Designing a minibinder for a resolvase HTH domain-containing protein

The target is the resolvase HTH domain-containing protein from Hymenobacter crusticola.

Target sequence: MVQQELNQDKMALTEQSQQNGAEQQPTKEQLIEALQSFLKKKDREEICKDYKISRPTYYRIVRELDLSHEAMPEMLKRANAEKKRQEDARRSLTNLV

Starting minibinder sequence: GPNLPEVTEDESPDRLIDLAVKHGLTTRAQLRAFLEANPEVYPEILGADAERGKPSAEDQIEYLLWLFEQIMKDPELRRAYERRAAQ

Here is the predicted structure of the unmutated complex.
Amino acid sequence: MVQQELNQDKMALTEQSQQNGAEQQPTKEQLIEALQSFLKKKDREEICKDYKISRPTYYRIVRELDLSHEAMPEMLKRANAEKKRQEDARRSLTNLV
Amino acid sequence: GPNLPEVTEDESPDRLIDLAVKHGLTTRAQLRAFLEANPEVYPEILGADAERGKPSAEDQIEYLLWLFEQIMKDPELRRAYERRAAQ
């Protein structure tokens, strides 16, 4: 994954604006919290399988926000997909009322 | 959320509770000291995760410390700890 796509996924996951990139860059803590919130059991199982890592290593990558790890782009991609899924579901419920 | 990320998915939380109760471990510092002194317990709690991908001892310790904190934050798991400690 190219660096531009990684940065776009970080900004989308934390809902940051690129208009004020340096001033609105997500904090490490914001990214960690978002990854922890949106990565689910199936994501962890598949990532650990695909990248041949254990759960302790998986949680270290998230806890330390190891952006250099080969699994991080996929973690961000999956977290964004889950975030969108939840947002779409909430919009659907709101529209039914 | 509807589930804690890892405490509801395997036997590691129950095994960690049993370890902590057995050895009277109630704080992060006590658990860290115990884990540093007793690396043979890692596969007993983690099973295959102690081997897969060759995680470092520090990664395993930090994971178990984090898991202990999640256990104590979850009312049901904290109660399970308290019940076993009272036996």

Every structure and binding outcome here is a prediction from computed models, not a measurement.

What happens if the starting binder, our parent for now, receives Leu46Tyr in helix 3? Predicted binding is reduced. The replacement trades an aliphatic side chain for a larger aromatic one, but neither binder settles reliably on the target, so contacts cannot explain the loss.

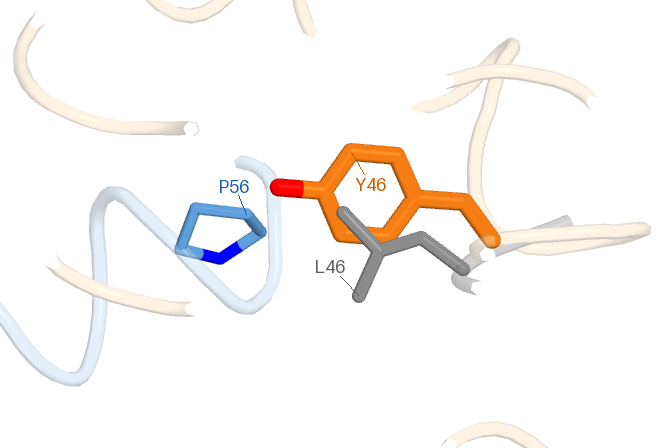
Leu46Tyr is shown with target Pro56, the old side chain in gray, the new one in orange and the target in blue. Throughout, dashed lines are the polar contacts of just the one model drawn; the discussion ignores those that don't recur across predictions.

What about Glu6Ala + Tyr63Val, in a loop and helix 4 respectively? The modelled interface deteriorates, and the parent stays. Both side chains shrink, removing a negative charge and an aromatic ring, though the binder's placement is too uncertain, before and after, to say what either touches.

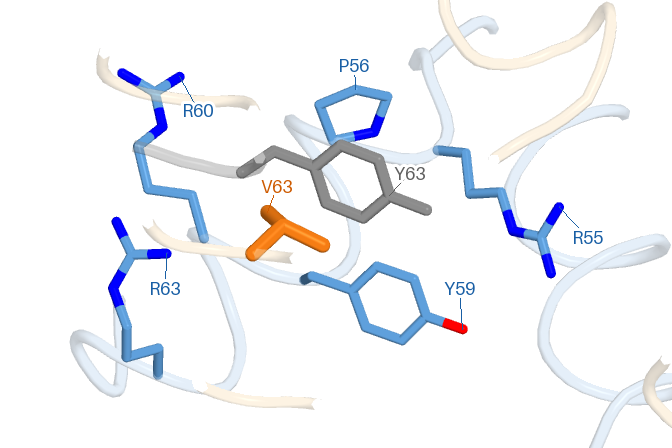
Tyr63Val is shown with target Arg55, Pro56, Tyr59, Arg60 and Arg63.

How do two aromatic replacements, Glu6Trp + Leu46Phe, fare? Predicted affinity is lower than the parent's. Extra bulk in the loop and helix 3 still yields no dependable binding arrangement, and we cannot divide the blame between them.

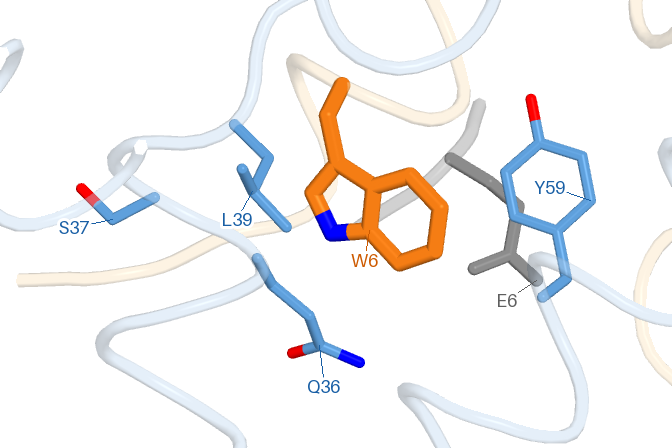
Glu6Trp appears with target Gln36, Ser37, Leu39 and Tyr59, the parent overlaid on the variant's pose.

Suppose the loop gains an acid while helix 4 loses one: what does Pro5Glu + Asp59Leu do? It is predicted to be damaging. Net charge is preserved, but the docking remains unresolved and offers no structural explanation. The starting design remains the parent.

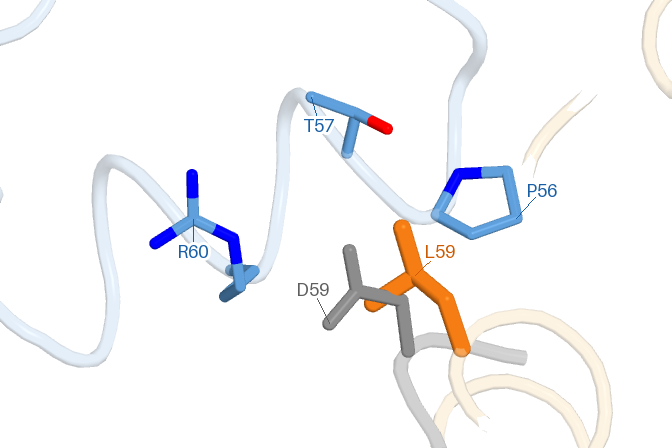
Asp59Leu is shown with target Pro56, Thr57 and Arg60.

What follows from changing two neighbours in helix 4, Glu62Trp + Tyr63Thr? The modelled interface improves, and this variant becomes the parent. Where the earlier placement was uncertain, we now have a credible complex: binder Trp62 rests against target Arg63, and binder Thr63 against target Pro56 and Tyr59. A broad indole ring suits the long side chain and flat charged end of arginine, so it may help seat the helix. Since the replacements arrive together, neither can claim the gain alone.

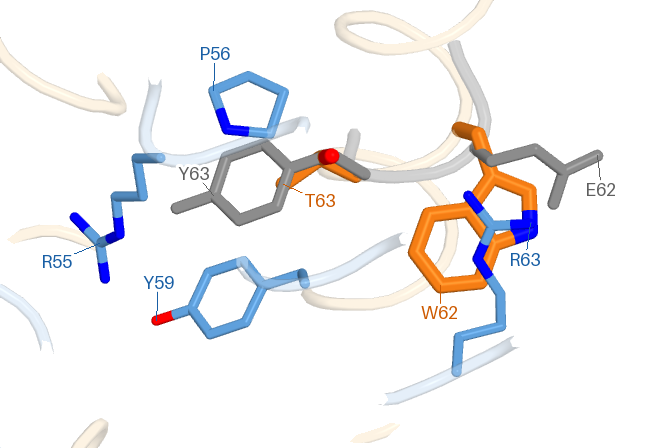
Glu62Trp + Tyr63Thr is shown with target Arg55, Pro56, Tyr59 and Arg63.

How does this parent respond to Leu46Glu + Gln60Tyr, in helices 3 and 4? Predicted binding is sharply reduced. In the parent, Leu46 lies against target Arg55 and forms a backbone hydrogen bond to it, while Gln60 only grazes target Pro56. The variant has no reliable placement. An acid near arginine may sound attractive, but leucine's nonpolar packing could matter more, or the added tyrosine could fit poorly.

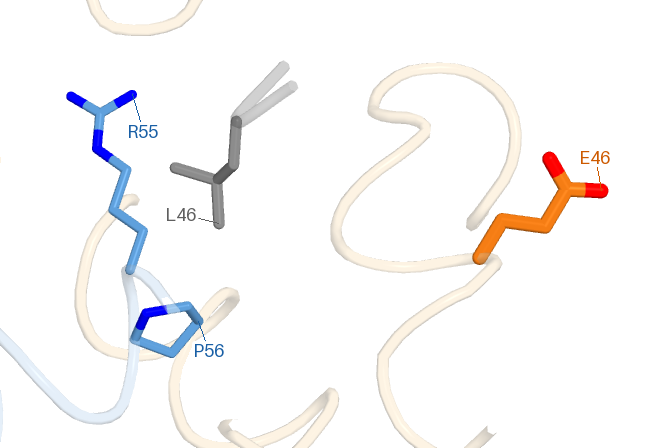
Leu46Glu is overlaid on the parent's pose, with target Arg55 and Pro56.

What would you expect from Pro5Met + Glu6Gln in the loop near the binder's amino terminus? Predicted affinity is much lower. The parent's Pro5 touches target Ser37, and its Glu6 lies against target Lys40, Lys41, Arg44 and Tyr59, with a salt bridge to Arg44 and a hydrogen bond to Tyr59. Glutamine keeps the shape but lacks the charge that suits this basic patch, and methionine lacks proline's rigidity. Either could explain why the docking becomes uncertain.

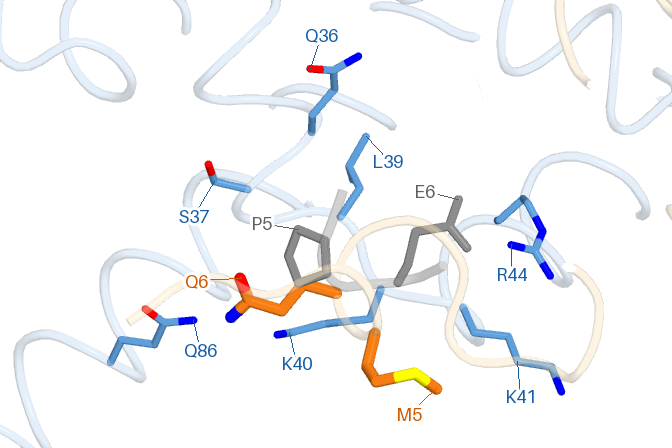
Pro5Met + Glu6Gln is shown with target residues including Ser37, Lys40, Lys41 and Arg44.

And if tryptophans enter helices 1 and 4, as Asp10Trp + Gln60Trp? The modelled interface deteriorates. The parent's Asp10 forms salt bridges with target Arg44 and Arg55, which a neutral ring cannot reproduce. That is a plausible cost, although the variant's position is unresolved and bulk at binder position 60, beside target Pro56, may contribute.

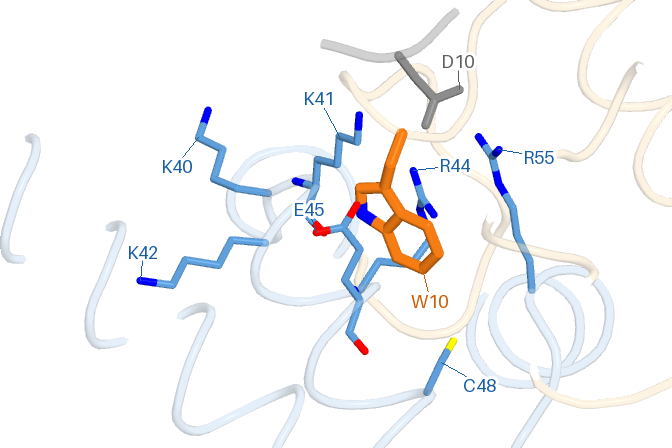
Asp10Trp is overlaid on the parent's pose, with target residues including Lys41, Arg44 and Arg55.

What of two chemically modest replacements in helix 1, Asp10Asn + Ser12Ala? They are predicted to be severely damaging. Asparagine removes the charge behind those same salt bridges, and alanine removes the hydroxyl of a serine that hydrogen-bonds to target Arg55. No clear binding arrangement survives. Because the pair adds essentially no bulk, the loss suggests that polar contacts with the target's arginines matter.

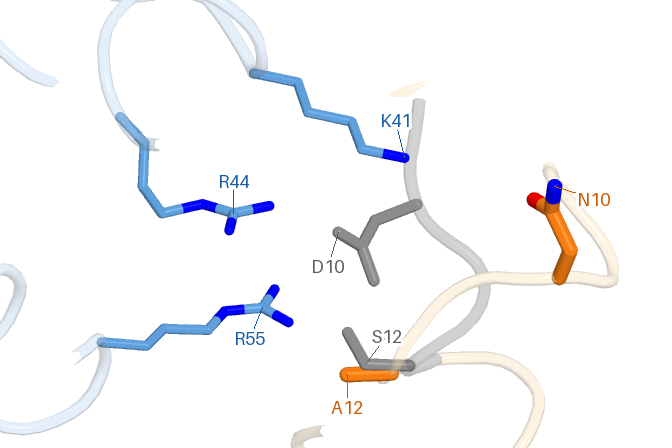
Asp10Asn + Ser12Ala is overlaid on the parent's pose, with target Lys41, Arg44 and Arg55.

What does Asp59Phe do on its own in helix 4? Predicted binding is greatly reduced. Binder Asp59 both nestles against target Arg60 and forms a salt bridge with it, whereas the phenylalanine variant finds no settled position. This time a single replacement is responsible. An aromatic ring can lie against arginine, but this site appears to prefer a small, negatively charged partner.

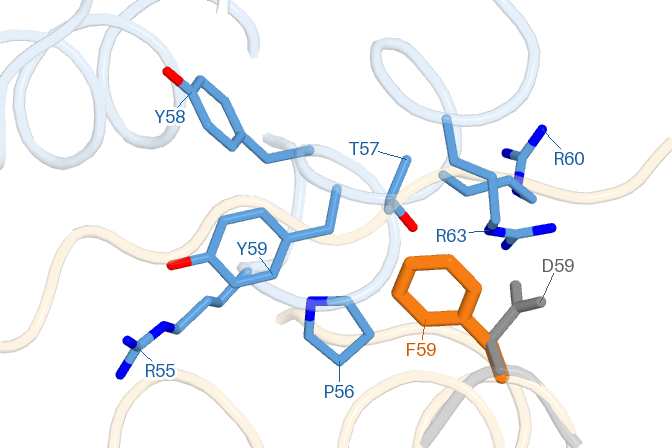
Asp59Phe is overlaid on the parent's pose, with target residues including Pro56, Arg60 and Arg63.

How about trimming two loop residues with Asn3Ala + Arg52Ala? Predicted affinity is lower. The parent's Asn3 merely brushes target Gln36 and Ser37, while its Arg52 leans on target Lys52. Two positive side chains make no salt bridge, but their long stems can pack together, and alanine may be too short to do so. The variant's uncertain placement leaves that a guess.

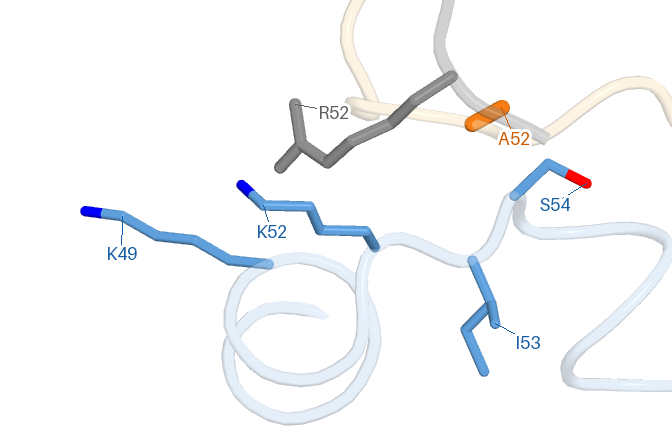
Binder Arg52Ala is shown with target Lys49, Lys52, Ile53 and Ser54.

Where does Glu6Phe + Arg52Asn, in the same two loops, take us? The modelled interface deteriorates. Phenylalanine can supply neither the glutamate's salt bridge to target Arg44 nor its hydrogen bond to target Tyr59, and asparagine has less reach toward target Lys52. Either loss might account for a complex that is no longer well defined.

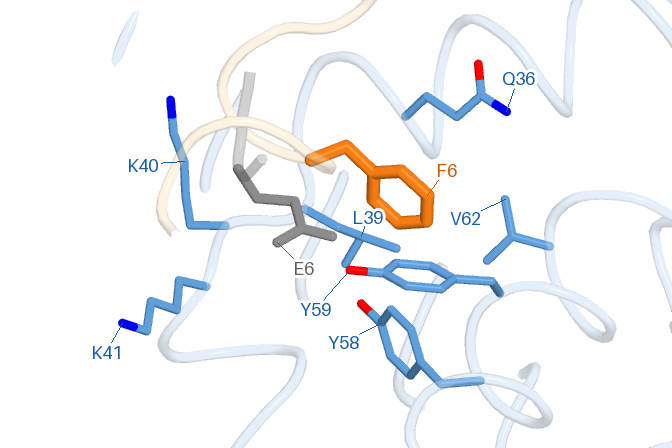
Glu6Phe is shown with target residues including Lys40, Lys41 and Tyr59.

Back in helix 3, what is the effect of Leu46His alone? It is predicted to be highly damaging, and the binder loses its defined placement. Histidine retains the backbone groups that could hydrogen-bond to target Arg55, so the side chain is the likely cause. Leucine's nonpolar shape may hold that backbone in position, through packing against Arg55 or within the binder. This fits the losses with tyrosine, phenylalanine and glutamate here too.

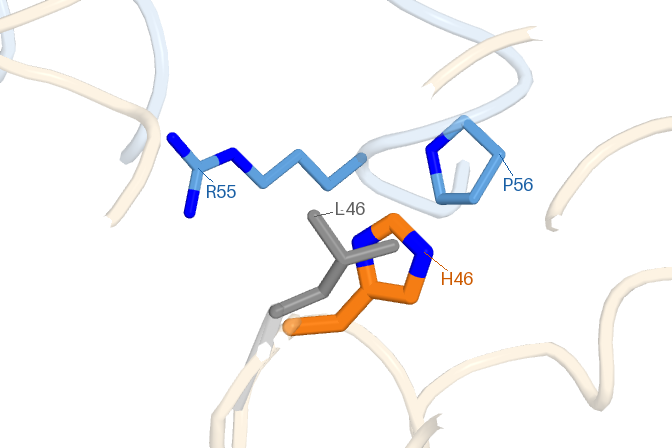
Leu46His is overlaid on the parent's pose, with target Arg55 and Pro56.

What happens with lysines in helix 3 and the following loop, Leu46Lys + Arg52Lys? Predicted affinity is far lower, so the parent still carries only Glu62Trp + Tyr63Thr. The loop replacement preserves the charge beside target Lys52, whereas the helix replacement puts a new positive charge where leucine met target Arg55. The latter is the likelier culprit, but the pair is not separated and the variant cannot be placed reliably.

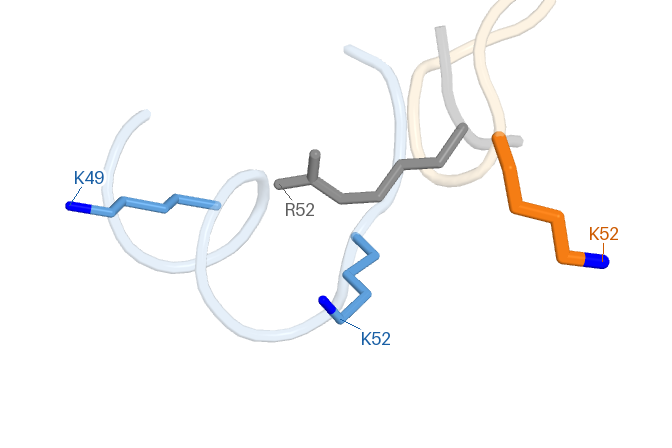
Binder Arg52Lys is overlaid on the parent's pose, with target Lys49 and Lys52.

What do you make of Pro13Leu + Thr63Tyr, which alters helix 1 and returns tyrosine to helix 4? Predicted binding is greatly improved, and the variant becomes the parent. Binder Tyr63 keeps threonine's contacts with target Pro56 and Tyr59, and also reaches target Arg55 with both packing and a hydrogen bond. Binder position 13 makes no lasting target contact with either side chain, though leucine may suit the helix better than proline.

The whole binder also shifts. Its Val7 gains a backbone hydrogen bond to target Arg55, its Asp49 a hydrogen bond to that arginine's backbone, and its Glu9 a salt bridge with target Arg44. Meanwhile binder Leu4, Pro5 and Glu6 give up their packing against target Gln36, Ser37 and Lys40, respectively. Tyrosine's reach is an appealing explanation, but the starting design also had Tyr63 and never docked convincingly, so its value may depend on binder Trp62, Leu13 or both.

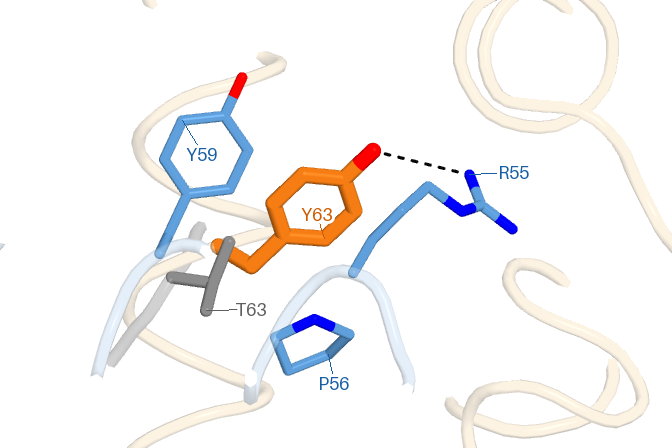
Thr63Tyr is shown with target Arg55, Pro56 and Tyr59.

What does Ala20Leu, further along helix 1, do to this parent? It is predicted to be advantageous and is kept. Neither alanine nor leucine here touches the target consistently, and binder Asp59 even loses a salt bridge with target Arg63, so the contacts do not explain the gain. The larger nonpolar side chain may improve packing within the binder.

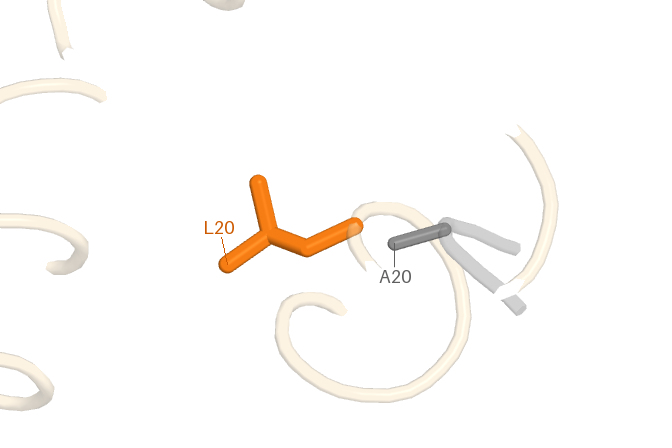
Ala20Leu is shown with no target residue near enough to draw.

This last variant is the best overall, with predicted binding greatly improved over the start and a confidently modelled interface. It carries Pro13Leu + Ala20Leu + Glu62Trp, with position 63 back at its original tyrosine.

Final sequence: GPNLPEVTEDESLDRLIDLLVKHGLTTRAQLRAFLEANPEVYPEILGADAERGKPSAEDQIWYLLWLFEQIMKDPELRRAYERRAAQ

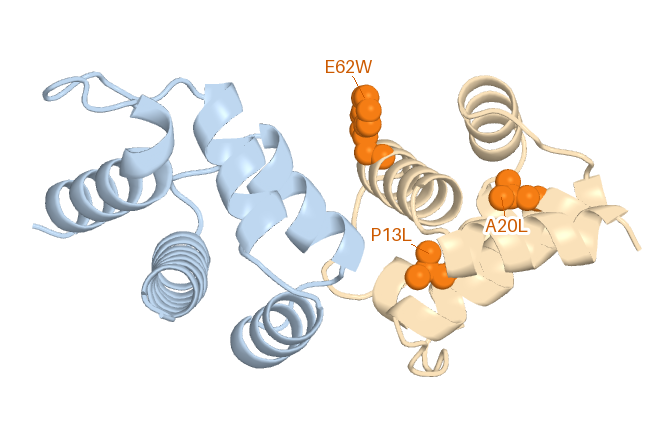
The whole final complex shows the target in pale blue, the binder in pale orange and the side chains that differ from the start as orange spheres.

So what does this target want from a binder? The predictions favor surrounding target Arg55 with complementary partners: backbone hydrogen bonds from binder Val7 and Leu46, hydrogen bonds from Ser12 and Tyr63, and a salt bridge from Asp49. They also favor acids facing the target's other basic residues, with binder Glu9 paired to Arg44, Asp10 to Lys41 and Asp59 to Arg60, although Asp59 also lies near the like charge of target Glu64.

Alongside these polar contacts, the models favor an aromatic face on helix 4. Binder Trp62 covers target Tyr59 and Arg63, binder Tyr63 covers target Arg55, Pro56 and Tyr59, and binder Trp66 meets target Arg44 and Tyr59. Binder Pro55 and Gln60 add packing at target Pro56, and the long binder Arg52 lies along target Ile53 and Ser54. Several of these positions were never varied, so their roles rest on modelled contacts alone. Away from the interface, leucine is favored at binder position 20, and possibly at 13.

The predictions argue against replacing binder Leu46 with aromatic or charged residues, trading Asp59 for a hydrophobic one, or stripping the charge from Asp10 together with the hydroxyl from Ser12. Every variant that replaces binder Glu6 also fares worse, though always with a second replacement and before the binder shifts. They favor aromatic packing that is added while the salt bridges to this basic surface are largely kept.